Target, a bacterial cupin domain-containing protein: MKNWPIWEKEVSKFDWEYNGNEECLILDGEVTVETDEGNFKIKPGDFVTFKDGLKCVWDVKKNIRKHYNFK

Starting antibody Fv (heavy chain H: and light chain L:, each numbered sequentially; target residues carry no prefix): VH: QVQLQQSGPGLVKPSQTLSLTCGISGDSDPRVVTYWNWLRQSPSRGLEWLGRTYYYARWVNDYAVSMKSRITINPDTSRNQFSLQLNSVTPEDTAVYYCARHDSGGDDDDDDDPGVWGRGTLVTVSS VL: QSVLTQPPSASGTPGQRVTISCSGSSSTIGENEINWYQQVPGKPPKLLIYYDGNRTSGVSDRFSGSKSGTSASLAISGLQSEDEADYYCEAFDVSSSSKVFGGGTKLTVL

The two are predicted to dock like this:
Amino acid sequence: MKNWPIWEKEVSKFDWEYNGNEECLILDGEVTVETDEGNFKIKPGDFVTFKDGLKCVWDVKKNIRKHYNFK
Amino acid sequence: QVQLQQSGPGLVKPSQTLSLTCGISGDSDPRVVTYWNWLRQSPSRGLEWLGRTYYYARWVNDYAVSMKSRITINPDTSRNQFSLQLNSVTPEDTAVYYCARHDSGGDDDDDDDPGVWGRGTLVTVSS
Amino acid sequence: QSVLTQPPSASGTPGQRVTISCSGSSSTIGENEINWYQQVPGKPPKLLIYYDGNRTSGVSDRFSGSKSGTSASLAISGLQSEDEADYYCEAFDVSSSSKVFGGGTKLTVL
Repeated sequence: MKNWPIWEKEVSKFDWEYNGNEECLILDGEVTVETDEGNFKIKPGDFVTFKDGLKCVWDVKKNIRKHYNFK
Repeated sequence: QVQLQQSGPGLVKPSQTLSLTCGISGDSDPRVVTYWNWLRQSPSRGLEWLGRTYYYARWVNDYAVSMKSRITINPDTSRNQFSLQLNSVTPEDTAVYYCARHDSGGDDDDDDDPGVWGRGTLVTVSS
Repeated sequence: QSVLTQPPSASGTPGQRVTISCSGSSSTIGENEINWYQQVPGKPPKLLIYYDGNRTSGVSDRFSGSKSGTSASLAISGLQSEDEADYYCEAFDVSSSSKVFGGGTKLTVL
């Protein structure tokens, strides 16, 4: 995971649609991911997998930094 | 060391499109996301951020709200460059235009140059 | 109107400590991290401080940044003649979804 690139994003809110799976290790920040299945809060230390085809809204509450890998 | 090389015309007529290119040379770090920015500086407006492009699953563009209707930033990975197009220019768009690179920050001690700016290109918008 | 407010000028003598302030709001400094840039006349801006207080590689430890609430400060200790430059703060503004810069502070070394 330390070899994965780091993505960062400022406090903001945006739509996202996944084309491919993403695995993430959250280093810093706080995000609420809004989906048709509900809202999911993501925080430092979380390891999260987003599945291909997910349509969501990223509501970044604190500047996020994360390791990520698209499969 | 990463270097940014800007090119484009220095004089543009009102109502035309300003087009600039920023070439990239040197090694990049695959452990970071590189954000490719365009900015400008003028005596009347100071420093202004225009927008950026970066690759995260796909090329993503973020544009300043004030510029959104007129700006396009395009990557060209085959030529290791990225471009700025600003439509419908007026004399108020006269400025020194900069491209700039920002790498995502981490705890990695090998981040030597997280923010590198090109030399700038003076673009004058005049009849 | 600049969203980030800096004094237009500052001055000091060699060896002294100077601070340059940057006042923002909850949508800028309150929500997002602040960066500091140095611009020597005739050259592009150079990143000095990022993520509130981290120095860019090669930047002297005489430069330090701090943040409290919606305000930030750049401090320069042991002032030297080569520190004479323009200094800008920068932050992401949530309300405009844009990076914004302060108006700049011209530092004169007397």

All structures and binding outcomes described here were predicted by computer, and none was measured.

## Round 1

The mutations H:p.Ala57Asn in CDR-H2 and L:p.Val94Ser in CDR-L3 were predicted to stabilize the complex, and both entered the running best. H:Asn57 rested against target Phe70 as the alanine had, and L:Ser94 kept the valine's contact with target Val11. Both positions became more polar without changing partners, so the contacts did not explain the gain.

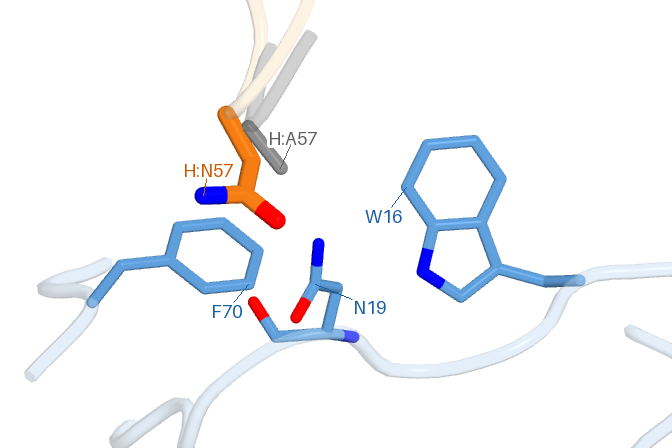
H:p.Ala57Asn, with the old side chain in gray, the new one in orange, and target Trp16, Asn19 and Phe70 in blue. Here and below, any dashes link polar atoms that lie close in one sampled model; a bond that most other predictions lack is treated as absent in the text.

## Round 2

Two aspartates in CDR-H2, H:p.Tyr55Asp and H:p.Asn57Asp, were predicted to destabilize the complex and were dropped. H:Asp55 still grazed target Tyr68, and H:Asp57 still lay against Phe70. Elsewhere, contacts with Trp7 grew, but H:Ser104 lost its hydrogen bond to the Ile6 backbone. Carboxylates are costly to shield from water, so they may have been poor partners for this aromatic surface.

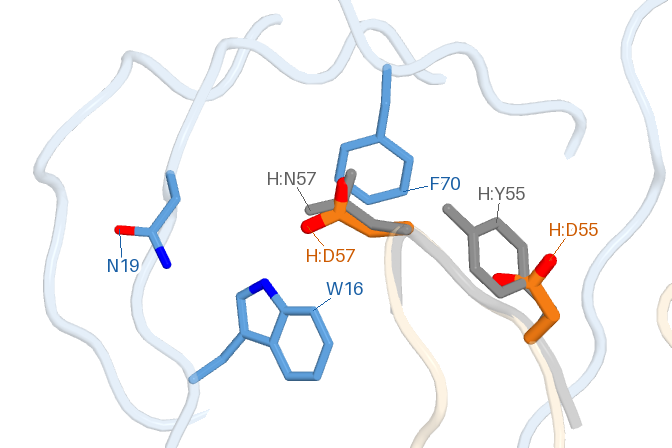
H:p.Asn57Asp and H:p.Tyr55Asp, shown with target Trp16, Asn19 and Phe70.

## Round 3

Together, H:p.Tyr56Phe, H:p.Asn57Gly, H:p.Asp103Glu and L:p.Asn32Pro were predicted to destabilize the complex greatly, and none was kept. In CDR-H2, H:Tyr56 had nestled among target Trp7, Trp16, Tyr68 and Phe70 while hydrogen-bonding to Glu22 and Lys66. In CDR-L1, L:Asn32 had bonded to the Val11 backbone. Neither replacement side chain could make such bonds, and the antibody adopted a different pose, with H:Phe56 against target Val33, Phe40, Val48 and Phe50. No single mutation could be held responsible.

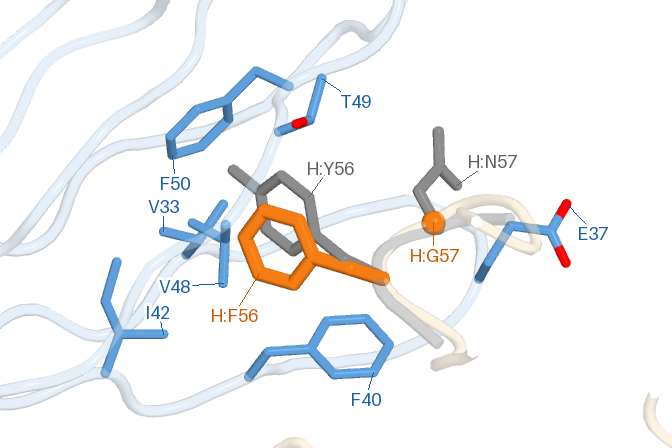
H:p.Tyr56Phe and H:p.Asn57Gly, with the old binder laid onto the new pose near target Val33, Glu37, Phe40, Val48 and Phe50.

## Round 4

The CDR-H1 pair H:p.Arg31Pro and H:p.Tyr35Val was predicted to destabilize the complex, leaving the running best unchanged. H:Arg31 had shared a main-chain hydrogen bond with target Ile6, and H:Tyr35 had bonded to the Glu8 backbone. In the altered pose, H:Pro31 only brushed Trp16 and H:Val35 had no lasting partner. Loosening the hold on this target strand may have let the antibody move.

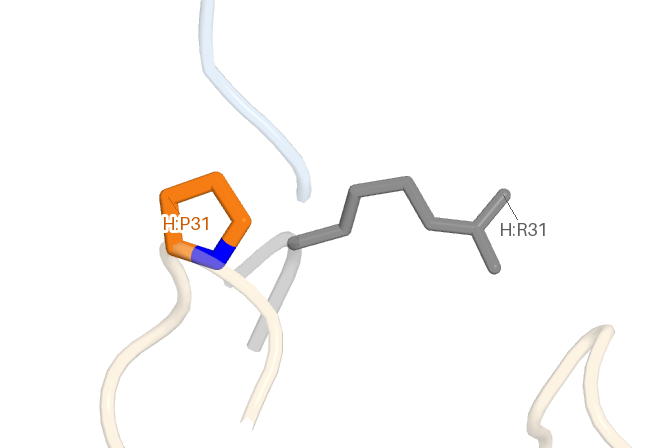
H:p.Arg31Pro, with the old binder laid onto the new pose and no target residue close enough to draw.

## Round 5

A large predicted destabilization followed H:p.Tyr35Phe, H:p.Tyr56His, H:p.Arg58Tyr and L:p.Ser94Arg, so all were discarded. The original heavy-chain residues had supplied hydrogen bonds to target Glu22 and Lys66 and to the backbones of Glu8 and Glu17. Disturbing these together was a plausible cause, but the variant could not be placed reliably on the target, and its contacts remained unknown.

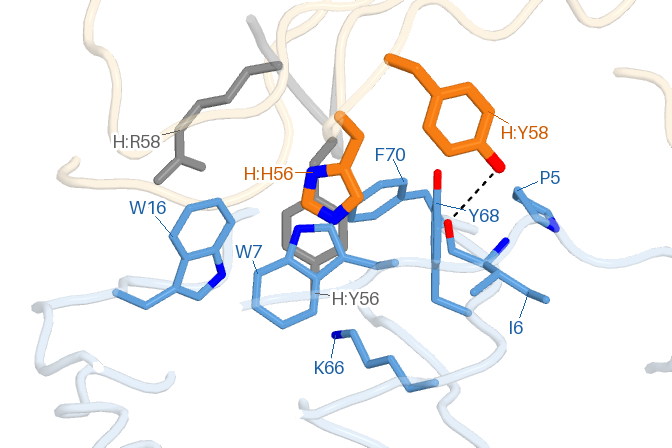
H:p.Tyr56His and H:p.Arg58Tyr, with target residues including Trp7, Trp16, Lys66, Tyr68 and Phe70.

## Round 6

With H:p.Arg31Gln and L:p.Glu31Asp, predicted stability stayed about the same, and the running best was retained. H:Gln31 preserved both the contact with target Asn3 and the main-chain bond to Ile6, which did not require an arginine side chain. In CDR-L1, the shorter L:Asp31 kept its negative charge and still reached Val11.

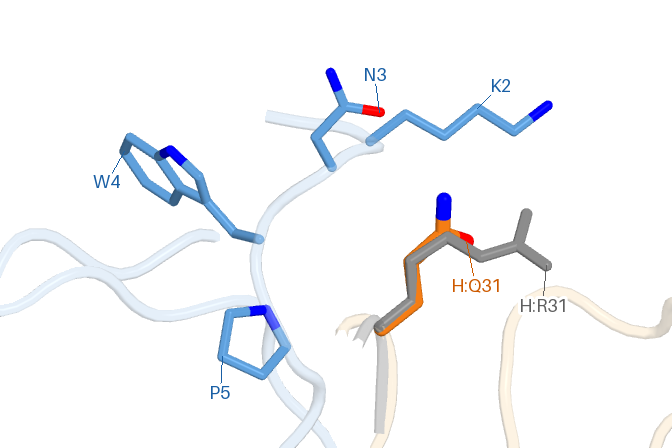
H:p.Arg31Gln beside target Lys2, Asn3, Trp4 and Pro5.

## Round 7

Combining H:p.Tyr56Phe with H:p.Arg58Leu in CDR-H2 was predicted to destabilize the complex severely, and the pair was rejected. H:Phe56 stayed among the target's aromatic rings but, lacking a hydroxyl, lost the bonds to Glu22 and Lys66. H:Leu58 gave up the arginine's packing against Trp16 and its bond to the Glu17 backbone. A new bond from H:Asn57 to the Asn19 backbone apparently did not compensate.

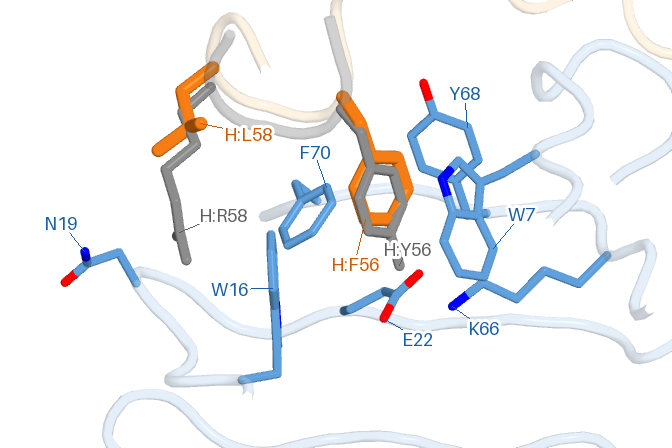
H:p.Tyr56Phe and H:p.Arg58Leu among target Trp7, Trp16, Asn19, Glu22, Lys66, Tyr68 and Phe70.

## Round 8

This round joined H:p.Pro30Met, H:p.Val32Ala and H:p.Tyr35Arg in CDR-H1 with H:p.Ser104Val in CDR-H3. The set was predicted to be strongly destabilizing and went no further. H:Arg35 still bonded to the target Glu8 backbone but lacked the tyrosine's packing. H:Val104 leaned on Trp7 and Glu8 without the serine's bond to Ile6. H:Met30 and H:Ala32 had no stable contacts, and neighbouring H:Arg31 and H:Val33 lost their main-chain bonds to Ile6, suggesting a poorer fit along that strand.

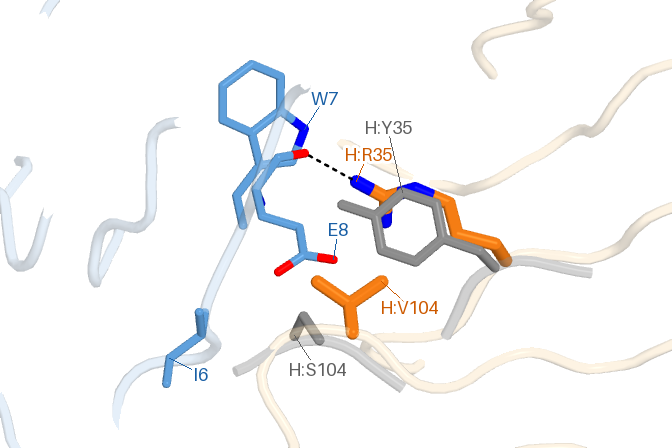
H:p.Ser104Val and H:p.Tyr35Arg alongside target Ile6, Trp7 and Glu8.

## Round 9

The smaller residues introduced by H:p.Val33Ser and H:p.Asn57Gly left predicted stability essentially unchanged and were not adopted. H:Ser33 hydrogen-bonded to the target Ile6 backbone but lost the valine's packing with Trp7 and Tyr68, while H:Gly57 only skimmed Tyr68 and Phe70. New contacts may have balanced the losses: H:Tyr54 met Trp7, and the H:Tyr55 backbone bonded to Tyr68.

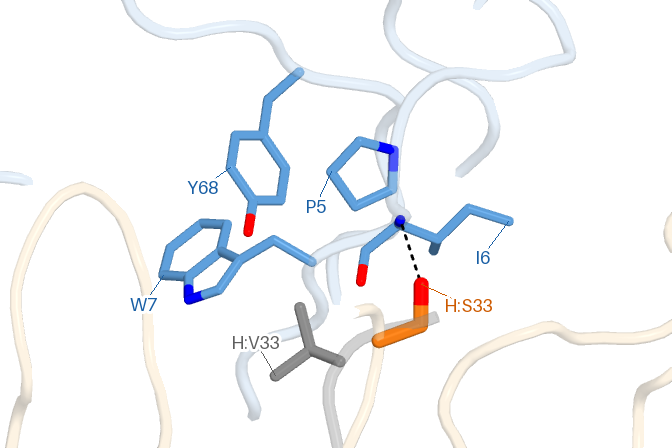
H:p.Val33Ser with target Pro5, Ile6, Trp7 and Tyr68.

## Round 10

H:p.Ser104Tyr and the CDR-L3 mutation L:p.Lys99Arg were predicted to destabilize the complex, so the running best stood. The serine had fitted against target Ile6 and Glu8 and bonded to the Ile6 backbone. The tyrosine hardly reached Glu8, and nearby H:His102 lost its hydrogen bond to that residue. Although L:Arg99 gained a salt bridge with Glu10, a poor fit for the bulky ring may have outweighed it.

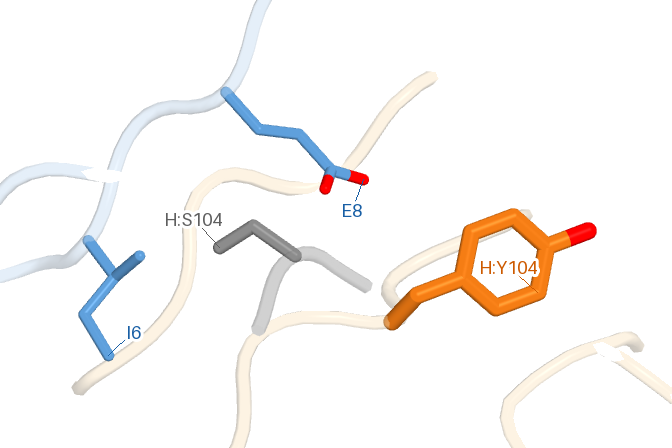
H:p.Ser104Tyr next to target Ile6 and Glu8.

## Round 11

The complex was predicted to be far less stable with H:p.Pro30Met and H:p.Arg58Leu, and neither was kept. H:Leu58 made only glancing contact with target Trp16, and its side chain could not bond to the Glu17 backbone. H:Met30 lost the proline's faint contacts with Asn3 and Pro5, and the CDR-H1 main-chain bonds to Ile6 disappeared. As in round 7, leucine seemed a poor substitute for the long, polar-tipped H:Arg58, though it was not tested alone.

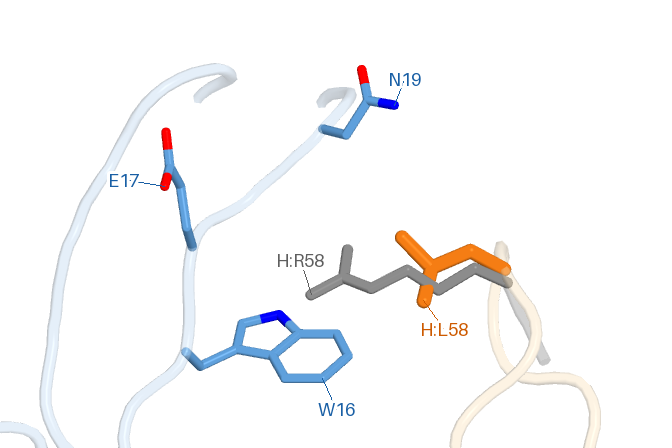
H:p.Arg58Leu with target Trp16, Glu17 and Asn19.

## Round 12

Introducing H:p.Tyr56Arg with H:p.Gly105Ala was predicted to destabilize the complex sharply, and both were set aside. No dependable binding geometry emerged, so only the old contacts offered clues. A flexible, charged arginine probably could not replace the tyrosine ring in the aromatic cluster beside target Lys66. H:Gly105 had lightly touched Ile6, Glu8 and Arg65, and an added methyl might also have disturbed CDR-H3.

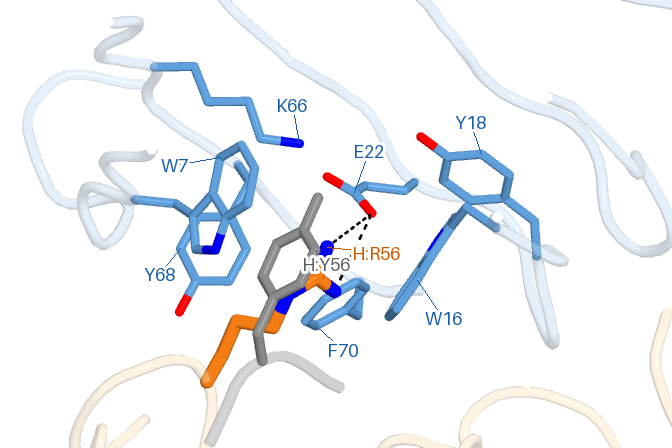
H:p.Tyr56Arg with target Trp7, Trp16, Tyr18, Glu22, Lys66, Tyr68 and Phe70.

## Round 13

Two conservative CDR-H2 mutations, H:p.Tyr56Phe and H:p.Val60Ile, were predicted to destabilize the complex greatly and were not carried forward. H:Ile60 lay against target Trp16 just as the valine had. H:Phe56 retained most of the tyrosine's packing but again lost the hydrogen bonds to Glu22 and Lys66. Little else changed beyond H:Arg31 leaving Asn3, making this the clearest suggestion that the hydroxyl mattered, probably as a partner for those charged side chains.

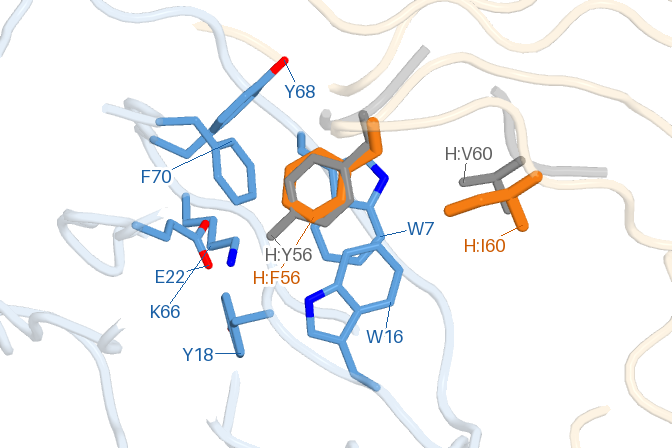
H:p.Tyr56Phe and H:p.Val60Ile amid target Trp7, Trp16, Tyr18, Glu22, Lys66, Tyr68 and Phe70.

## Round 14

For H:p.Tyr55Asn with H:p.Ser104Arg, the prediction was a destabilized complex, and the running best remained. The antibody took up another pose, in which H:Asn55 had no persistent contact and H:Arg104 grazed target Asn19 instead of holding Ile6 and Glu8. Since H:Tyr55 had only brushed Tyr68, the long arginine was the likelier cause, although the pair did not separate the effects.

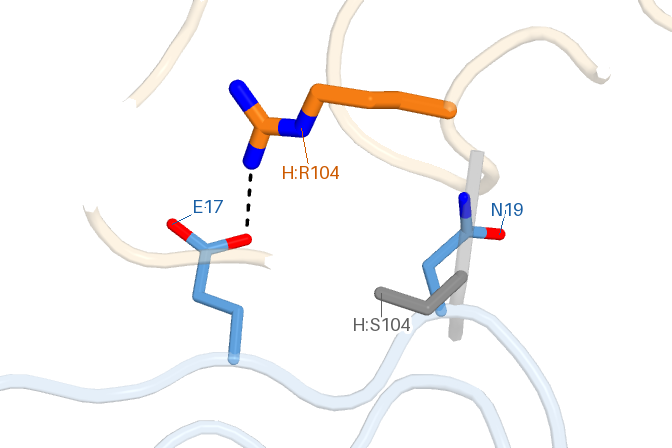
H:p.Ser104Arg, with the old binder laid onto the new pose near target Glu17 and Asn19.

## Round 15

Pairing H:p.Gly105Asp in CDR-H3 with L:p.Phe92Leu in CDR-L3 was predicted to destabilize the complex strongly, and both were dropped. H:Asp105 gained a bond from its backbone to target Glu8, and L:Leu92 still contacted Glu10. The losses lay elsewhere: H:Tyr35 no longer packed against Glu8, L:Glu31 left Val11, and L:Glu33 lost its salt bridge with Arg65. An extra negative charge near Glu8, or the missing aromatic ring, may have unsettled these neighbours.

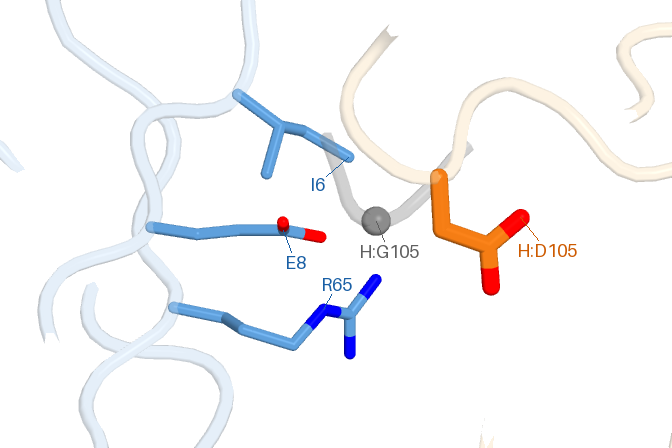
H:p.Gly105Asp beside target Ile6, Glu8 and Arg65.

## Round 16

Together, H:p.Pro30Met, H:p.Val33Ser, H:p.Ser104Ala and H:p.Gly106Asp were predicted to stabilize the complex, and all four joined the running best. H:Ser33 packed against target Ile6 and bonded to its backbone, while H:Ala104 kept contact with Glu8 but gave up Ile6. H:Met30 and H:Asp106 had no regular partners. Elsewhere, H:Asn57 gained a bond to the Asn19 backbone and H:Arg31 lost its bond to Ile6. These exchanges did not clearly explain the gain, but they suggested that the H:Ser104 hydroxyl was dispensable.

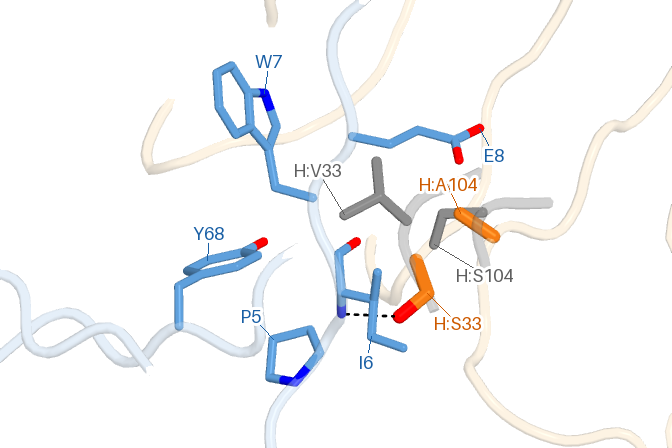
H:p.Val33Ser and H:p.Ser104Ala with target Pro5, Ile6, Trp7, Glu8 and Tyr68.

## Round 17

The larger side chains of H:p.Val60Arg and H:p.Ala104Ile were predicted to destabilize the complex and were not retained. Each added packing, H:Arg60 with target Trp16 and H:Ile104 with Ile6. However, H:Arg58 lost its own contact with Trp16, and H:His102 lost its bond to Glu8. The new residues appeared to gain contacts at their neighbours' expense.

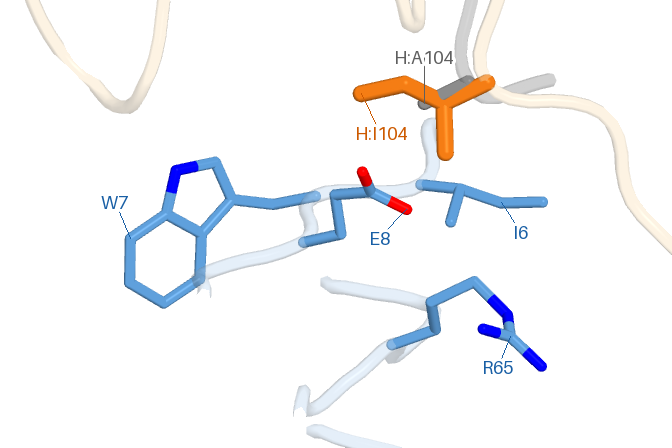
H:p.Ala104Ile near target Ile6, Trp7, Glu8 and Arg65.

## Round 18

H:p.Val60Ile and L:p.Glu31Val were predicted to stabilize the complex and became part of the running best. H:Val60 had by then only grazed target Trp16, whereas the slightly longer isoleucine packed against it. L:Val31 kept the contact with Val11, offering that nonpolar residue a nonpolar partner in place of an acid. Either mutation could have helped, and the result reinforced the suspicion that H:Phe56 had caused the loss in round 13.

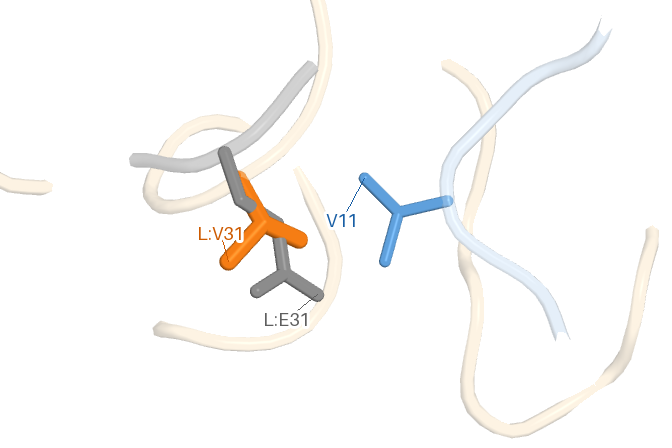
L:p.Glu31Val next to target Val11.

## The final design

The overall best design came from round 18: VH: QVQLQQSGPGLVKPSQTLSLTCGISGDSDMRVSTYWNWLRQSPSRGLEWLGRTYYYNRWINDYAVSMKSRITINPDTSRNQFSLQLNSVTPEDTAVYYCARHDAGDDDDDDDDPGVWGRGTLVTVSS VL: QSVLTQPPSASGTPGQRVTISCSGSSSTIGVNEINWYQQVPGKPPKLLIYYDGNRTSGVSDRFSGSKSGTSASLAISGLQSEDEADYYCEAFDSSSSSKVFGGGTKLTVL

It carried H:p.Pro30Met, H:p.Val33Ser, H:p.Ala57Asn, H:p.Val60Ile, H:p.Ser104Ala, H:p.Gly106Asp, L:p.Glu31Val and L:p.Val94Ser. Together these were predicted to stabilize the complex greatly relative to the start, and the interface was modelled with confidence.

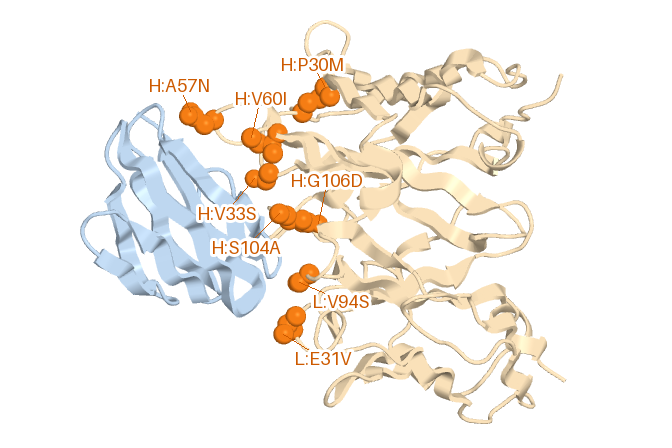
The whole final complex, with the target in pale blue, the binder in pale orange and side chains that differ from the start as orange spheres.

## What the predictions favored

Above all, the predictions favored H:Tyr56, with its ring among target Trp7, Trp16, Tyr68 and Phe70 and its hydroxyl bonded to Glu22 and Lys66. Every variant that replaced it fared far worse, though each also carried other mutations. Around it, the preferred arrangement placed the long H:Arg58 and the nonpolar H:Ile60 against Trp16, with the neutral, polar H:Asn57 reaching Phe70 and the Asn19 backbone.

Along the target strand from Ile6 to Glu8, the predictions favored hydrogen-bonding side chains, as in H:Ser33, H:Tyr35, H:His102 and L:Tyr51, beside a small residue such as H:Ala104 or H:Ser104. Target Val11 was met by L:Val31 and by the polar L:Asn32 and L:Ser94, which both bonded to its backbone, while L:Phe92 lay against Glu10. Salt bridges joined H:Arg52 to Glu10, H:Asp62 to Lys9 and L:Glu33 to Arg65, although those binder positions were never varied.

The predictions disfavored combinations that replaced H:Tyr56, H:Arg58 or H:Tyr35, put aspartates beside Tyr68 and Phe70, enlarged H:Gly105, or placed anything bigger than serine at heavy-chain position 104. Added bulk tended to be favored only where it left the neighbouring hydrogen bonds and packing intact.